Designing a nanobody against a HIT domain-containing protein

The target, a HIT domain-containing protein: MKTIFSKIINKEIKADIVYEDDDIIAFKDIYPAAPIHILFVPKKEIQNLAYATEDDLILLGKIQLAIAKVARDLGIDKEGYRVVSNIGDFGGQTVQQMHYHLLGGKKLGTKMD

The starting nanobody, numbered sequentially along the chain: EVQLVESGGGLVQPGGSLRLSCAASGRTFGIAAMGWYRQAPGKGRELVAGIYVVYDDTGYADSVKGRFTISRDNAKNTLYLQMNSLRPEDTAVYYCAFARRYADLPYAKGYDYWGQGTLVTVSS

Predicted starting complex, target first:
Amino acid sequence: MKTIFSKIINKEIKADIVYEDDDIIAFKDIYPAAPIHILFVPKKEIQNLAYATEDDLILLGKIQLAIAKVARDLGIDKEGYRVVSNIGDFGGQTVQQMHYHLLGGKKLGTKMD
Amino acid sequence: EVQLVESGGGLVQPGGSLRLSCAASGRTFGIAAMGWYRQAPGKGRELVAGIYVVYDDTGYADSVKGRFTISRDNAKNTLYLQMNSLRPEDTAVYYCAFARRYADLPYAKGYDYWGQGTLVTVSS
């Protein structure tokens, strides 16, 4: 069964896209945990960070830079934001496709669990 | 904060039909995914059908494609499963489940709220 993120990448369903290039798509989460909650998904199908290889070095860098660019464009770069990727069941991953959360637009708590 | 109650189970002959309902109450806003799962005696819980709420996009287990249809009535806060051409192997306790976040439809641990289940028995 395809993931919901694969369907968004393939334009099979609509999402509120914030950023897109040949390698990465970013869109608003439909049930946000913060005033700004954006998901960054590489178009290459990788399950999570544990499955990345040396071939993904540039892609992983591009994801981080895309997050930073969007954060700056949204005006949250000075006040700060949080970047999260959940890996595996214990890490809280509920969609089995690599994605990064950008959370911001408010003062975030410091608890990491 | 969300309570789910299934109904519509029962005894039916092979080839028959049943329609399951899942009535939701409490804080039902902000639900991202809904699904029907089943558990046969001695087996694990498996996805039957699911829906991503905002996109109205559905997924089905291969064993039920073409026979079962998931649907919802937003006005009644009710999720349905229409089960046609029932087979003995469809015999199970059927559960509905709701999630407040994106979750792979088959990944049961991603669902936050579960009903108590309704028994479906398909027998001659």

All structures and effects on binding here are computed, so they are presumably reasonable guesses rather than measurements.

Trial 1. The replacements are D104->Y + Y107->K + K109->S, all in CDR3. D104 hydrogen-bonds to the backbone of target T94 and Q96, Y107 hydrogen-bonds to target D89, and K109 forms a salt bridge with that aspartate. The modelled interface deteriorates sharply, and the starting design remains the running best. No reliable binding pose emerges, perhaps because several polar anchors change at once.

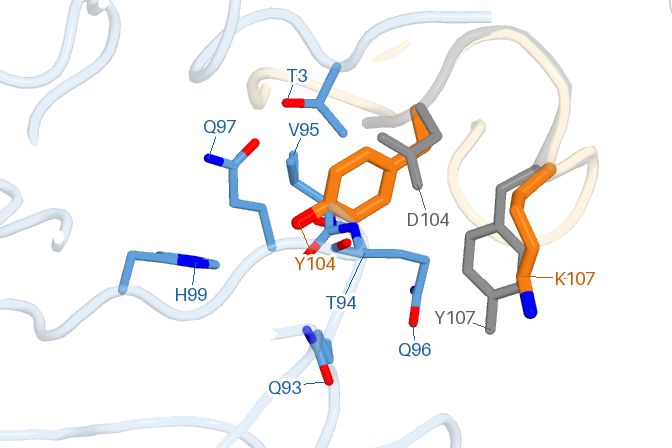
D104->Y and Y107->K, overlaid on the earlier pose near target T94, V95 and Q96, with old side chains gray, new ones orange and target residues blue. Each close-up shows one of several predicted models, with close polar atoms joined by dashes; the text goes by what most predictions agree on, which may be fewer bonds.

Trial 2. P106->D replaces a CDR3 proline that rests against target M1. Predicted affinity increases, making this the running best. D106 hardly reaches M1, binder A103 takes over from R101 against target T94, and binder Y102 leaves target F5. Removing the rigid proline may let the loop settle differently.

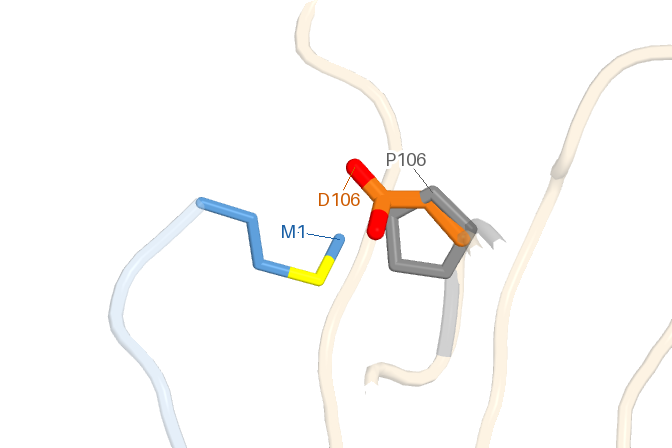
P106->D beside target M1.

Trial 3. Y55->I + Y102->L + Y107->L exchanges three tyrosines for aliphatic residues. Y55 in CDR2 covers target I4, I8, I13 and I30; in CDR3, Y102 touches target I4, D29 and I30, and Y107 meets target D89 and T94. The predicted effect is strongly negative, and the variant is dropped. The model cannot place it confidently, and no single replacement can be blamed.

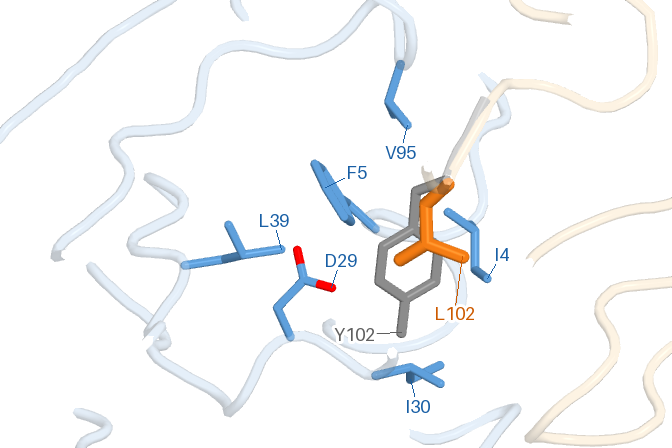
Y102->L among target I4, F5, I30 and L39.

Trial 4. In G30->R + Y107->G, the CDR1 glycine only grazes target Y31, while the tyrosine bonds to target D89 and lies against T94. The pair is computed to be favorable and joins the running best. R30 now lies against target Y31, G107 has no lasting contact, and binder Y102 regains target F5. Arginine's long side chain suits an aromatic ring and may offset the lost tyrosine, though neither replacement is tested alone.

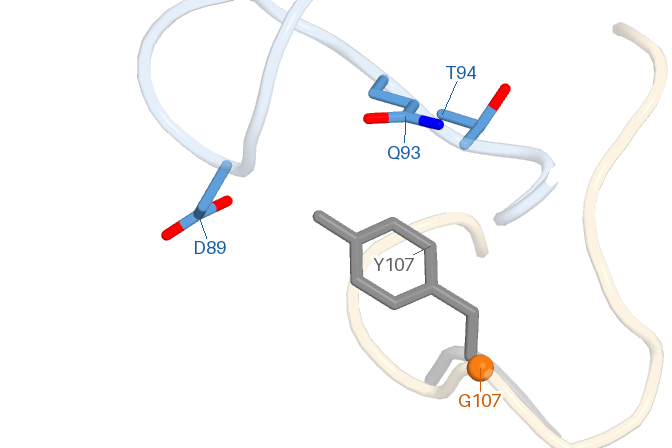
Y107->G near target D89, Q93 and T94.

Trial 5. Next comes Y52->H + D57->L + Y102->S. In CDR2, Y52 touches target I4 and D57 forms a salt bridge with target K7; Y102 lies among target I4, F5, D29, I30 and L39. The combination is expected to hurt and is set aside. H52 still meets I4, but L57 cannot pair with the charge of K7, and S102 keeps only a backbone hydrogen bond to target T94. Lost charge pairing and lost hydrophobic contact are both plausible causes.

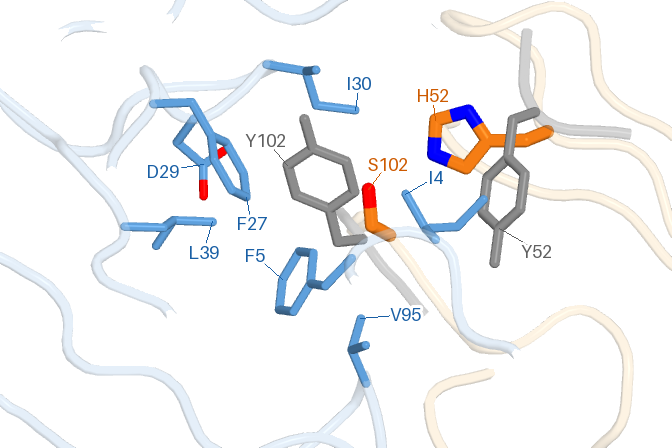
Y102->S and Y52->H near target I4, F5, I30 and L39.

Trial 6. D104->Q alters only the CDR3 aspartate that touches target V95 and hydrogen-bonds to the backbone of target T94 and Q96. Predicted affinity decreases steeply, so D104 stays. No convincing pose is found. A short, charged carboxylate probably accepts a backbone hydrogen bond here in a geometry that neither the longer glutamine nor the tyrosine of trial 1 can match.

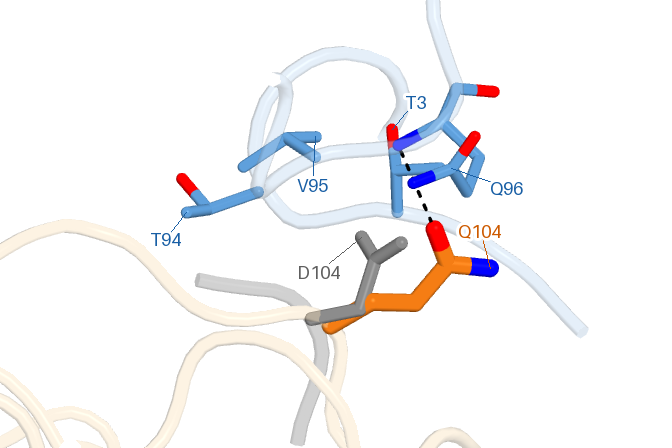
D104->Q beside target T94, V95 and Q96.

Trial 7. F29->S + G107->Y + A108->P changes one CDR1 and two CDR3 residues, none in steady contact with the target. The modelled interface improves, and all three are carried forward. The restored Y107 leans on target T94, while S29 and P108 make no lasting contact. The tyrosine adds surface and the proline may steady the loop, but their contributions cannot be separated.

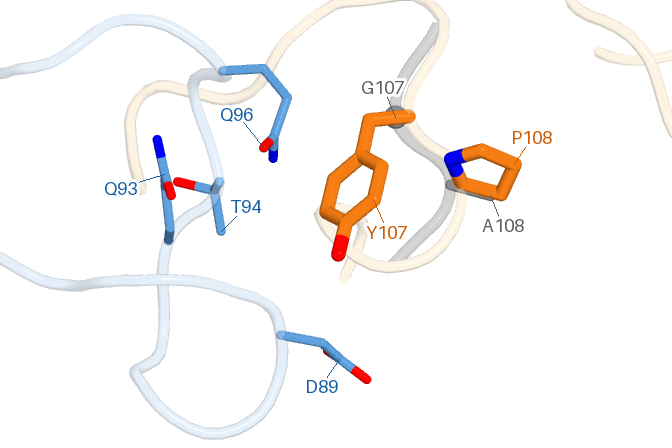
G107->Y and A108->P near target D89, Q93, T94 and Q96.

Trial 8. The replacements are A32->L + Y52->T + Y102->H. A32 in CDR1 touches target Y31, Y52 touches target I4, and Y102 sits against target I4, F5, I30 and L39. Together they are computed to be highly unfavorable and are discarded. The pose becomes uncertain, leaving no contacts to interpret. Polar histidine may suit those greasy neighbors poorly, or leucine may crowd Y31.

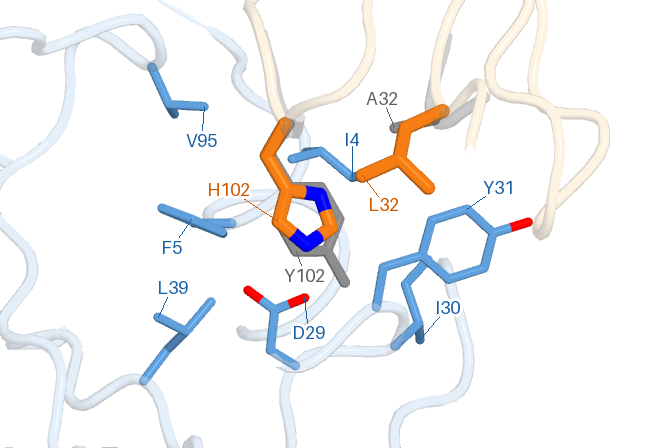
Y102->H and A32->L near target I4, F5, I30 and Y31.

Trial 9. Y55->I + Y102->W acts on two rings sharing target I4 and I30; Y55 also reaches target I13, and Y102 target F5 and L39. The predicted effect is negative, leaving the running best unchanged. I55 lets go of I30, while W102 gains target I8 but loses I4 and L39. The larger ring seems to sit differently without fitting better, although the isoleucine could also be responsible.

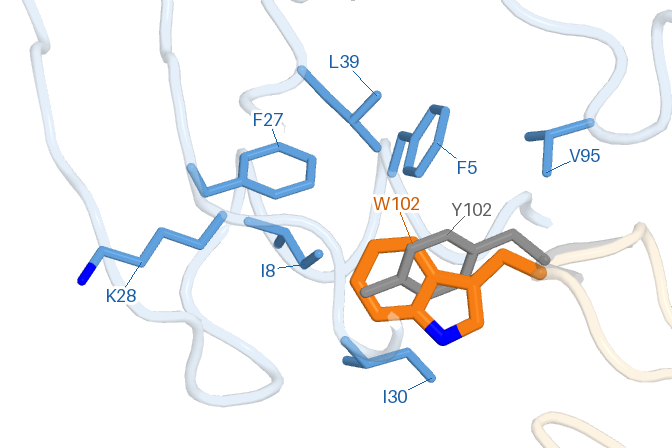
Y102->W among target F5, I8, F27, I30 and L39.

Trial 10. Y55->D puts a charge in place of the ring covering target I4, I13 and I30. Predicted affinity is essentially unchanged, and the running best keeps Y55. D55 instead touches target K14 and hydrogen-bonds to its backbone. This polar contact apparently compensates for leaving the isoleucines, so the position has more than one way to engage the target.

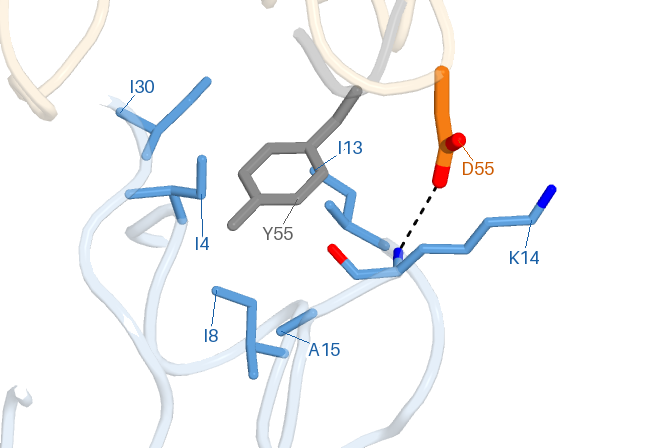
Y55->D near target I4, I13, K14 and I30.

Trial 11. In Y55->F + Y102->A + L105->V, both tyrosines contact the target's hydrophobic patch around I4 and I30, and L105 in CDR3 touches target M1. These replacements are expected to hurt badly and are not kept. F55 and V105 preserve their predecessors' partners, whereas A102 retains only the backbone bond to target T94. That makes the small alanine the likeliest cause, echoing the serine of trial 5.

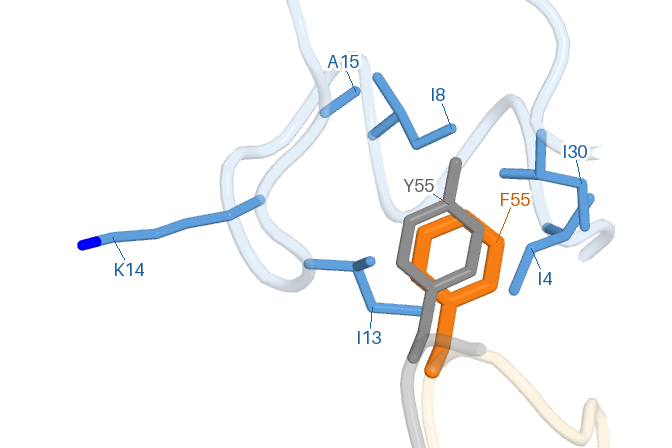
Y55->F near target I4, I8, I13 and I30.

Trial 12. Y107->I + K109->P + G110->W rebuilds the end of CDR3, where Y107 rests on target T94, K109 pairs with target D89, and G110 just brushes T94. The modelled interface deteriorates severely, so the running best stands. I107 shifts to target Q96, P109 makes no steady contact, and W110 lies across target D89, Q93 and T94. The added bulk presumably cannot make up for the lost salt bridge, and the loop may be distorted.

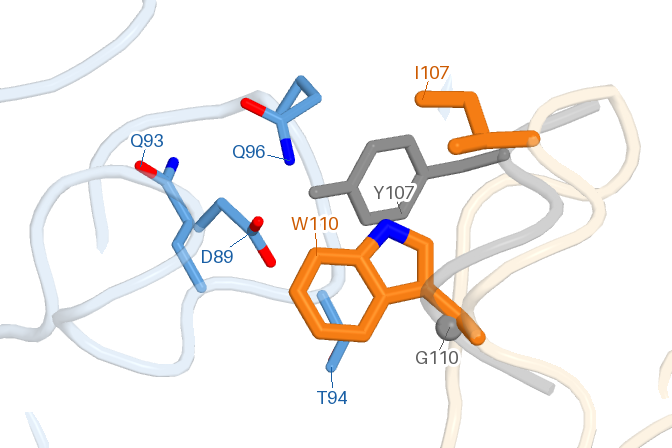
Y107->I and G110->W near target D89, Q93, T94 and Q96.

Trial 13. Y55->V + K109->I replaces the ring on target I4, I13 and I30 and the lysine paired with target D89. Predicted affinity decreases, and neither is retained. V55 reaches only I13, and I109 touches D89 without complementing its charge. The salt bridge may be the main loss, though valine also gives up coverage without the compensating hydrogen bond that aspartate makes.

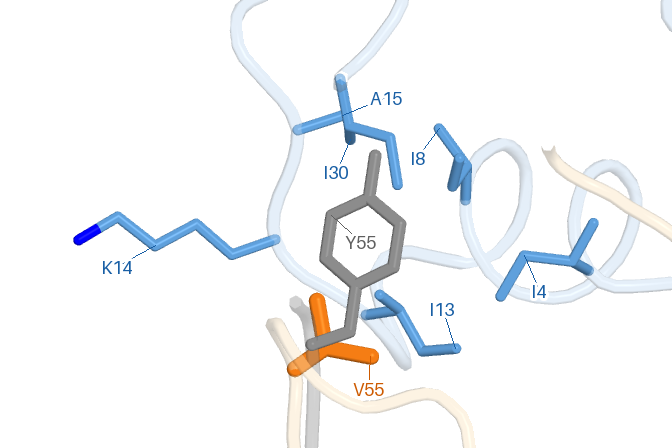
Y55->V near target I4, I13 and I30.

Trial 14. A33->V + D56->G + Y102->L combines two residues without steady target contact, in CDR1 and CDR2, with the tyrosine on target I4, F5, I30 and L39. The predicted effect is positive, giving a new running best. L102 keeps only I30 and the backbone bond to target T94, while binder Y55 gains target I8 and binder R101 hydrogen-bonds to the backbone of target G92. V33 and G56 still make no lasting contact but may reshape the loops. The contacts do not fully explain the gain, and trial 3 shows that leucine's context matters.

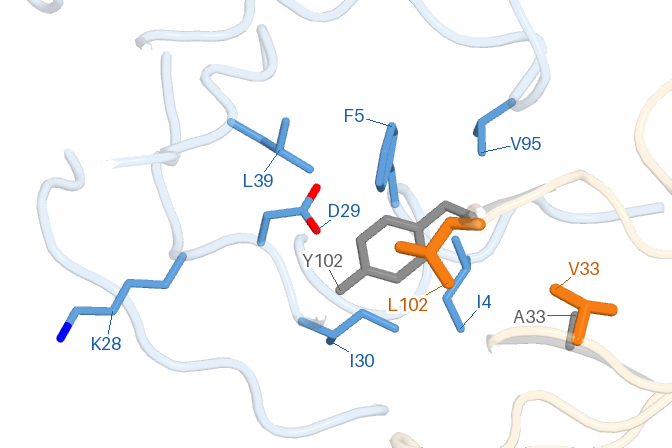
Y102->L and A33->V near target I4, F5, I30 and L39.

Trial 15. V54->L + D57->F enlarges two CDR2 residues: V54 touches target I30 and Y31, and D57 touches target I13 and pairs with K7. The result is computed to be unfavorable and is rejected. Both new residues keep those neighbors, but the salt bridge disappears, and binder L47 and L105 lose target M1. As in trial 5, a hydrophobic residue seems a poor substitute for the charge at 57.

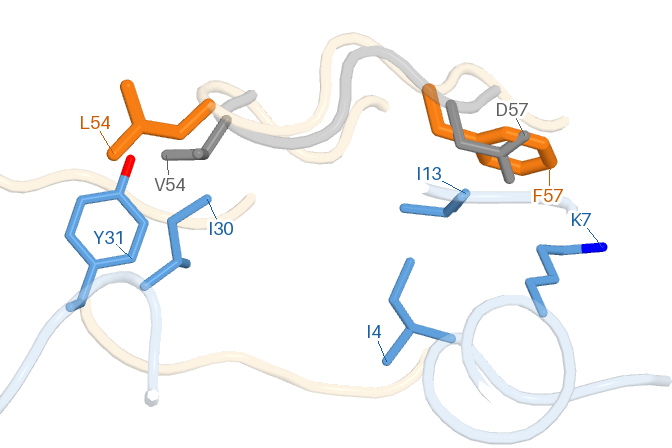
D57->F and V54->L near target K7, I13, I30 and Y31.

Trial 16. The replacements are A32->V + R101->K + Y107->N. A32 touches target Y31, R101 bonds to the backbone of target G92, and Y107 bonds to target D89 and rests on T94. The modelled interface deteriorates, and the running best is unchanged. V32 still meets Y31, K101 trades the hydrogen bond for contact with T94, and N107 merely skims the target. Binder I31 also loses its backbone bond to target Y31, so several lost hydrogen bonds probably add up.

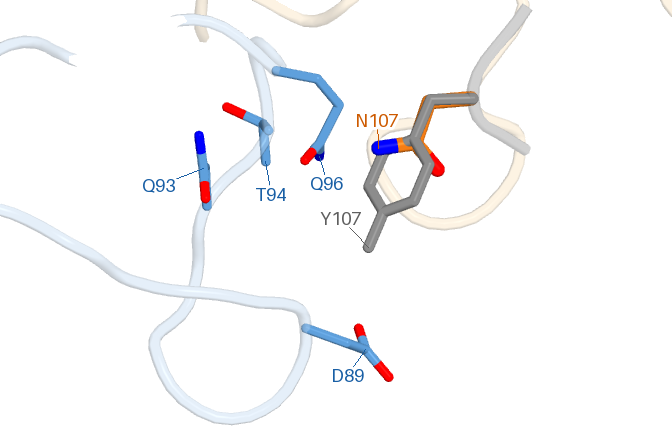
Y107->N near target D89, Q93, T94 and Q96.

The overall best is the design from trial 14, with a confidently modelled interface and a predicted affinity far above the start. It carries F29->S + G30->R + A33->V + D56->G + Y102->L + P106->D + A108->P, with Y107 restored.

Its sequence is: EVQLVESGGGLVQPGGSLRLSCAASGRTSRIAVMGWYRQAPGKGRELVAGIYVVYGDTGYADSVKGRFTISRDNAKNTLYLQMNSLRPEDTAVYYCAFARRLADLDYPKGYDYWGQGTLVTVSS

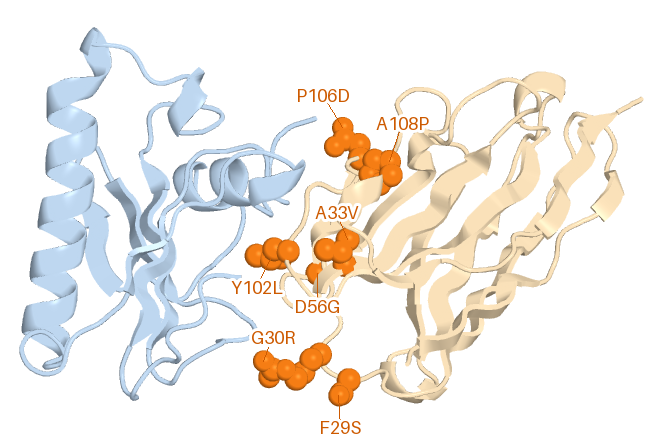
The final complex, target pale blue and binder pale orange, with side chains that differ from the start as orange spheres.

The predictions favor a binder that pairs polar anchors with hydrophobic coverage. The clearest preference is for aspartate at binder 104, against the backbone of target T94 and Q96. Binder D57 opposite target K7 and binder K109 opposite target D89 also appear valuable, although they are only ever replaced alongside other residues. Binder Y52, V54, Y55 and L102 cover the target's isoleucines, with aspartate a tolerated alternative at 55. Binder R30, I31 and A32 meet target Y31, framework L47 and CDR3 L105 meet target M1, and binder R101 and Y107 add hydrogen bonds, though Y107 can be spared in one context.

The predictions disfavor lengthening and neutralizing D104, trading either salt bridge for hydrophobic bulk, and placing a tiny side chain at 102, where leucine or tyrosine serves better. Loop positions with little direct contact also deserve attention, since every predicted gain involves at least one.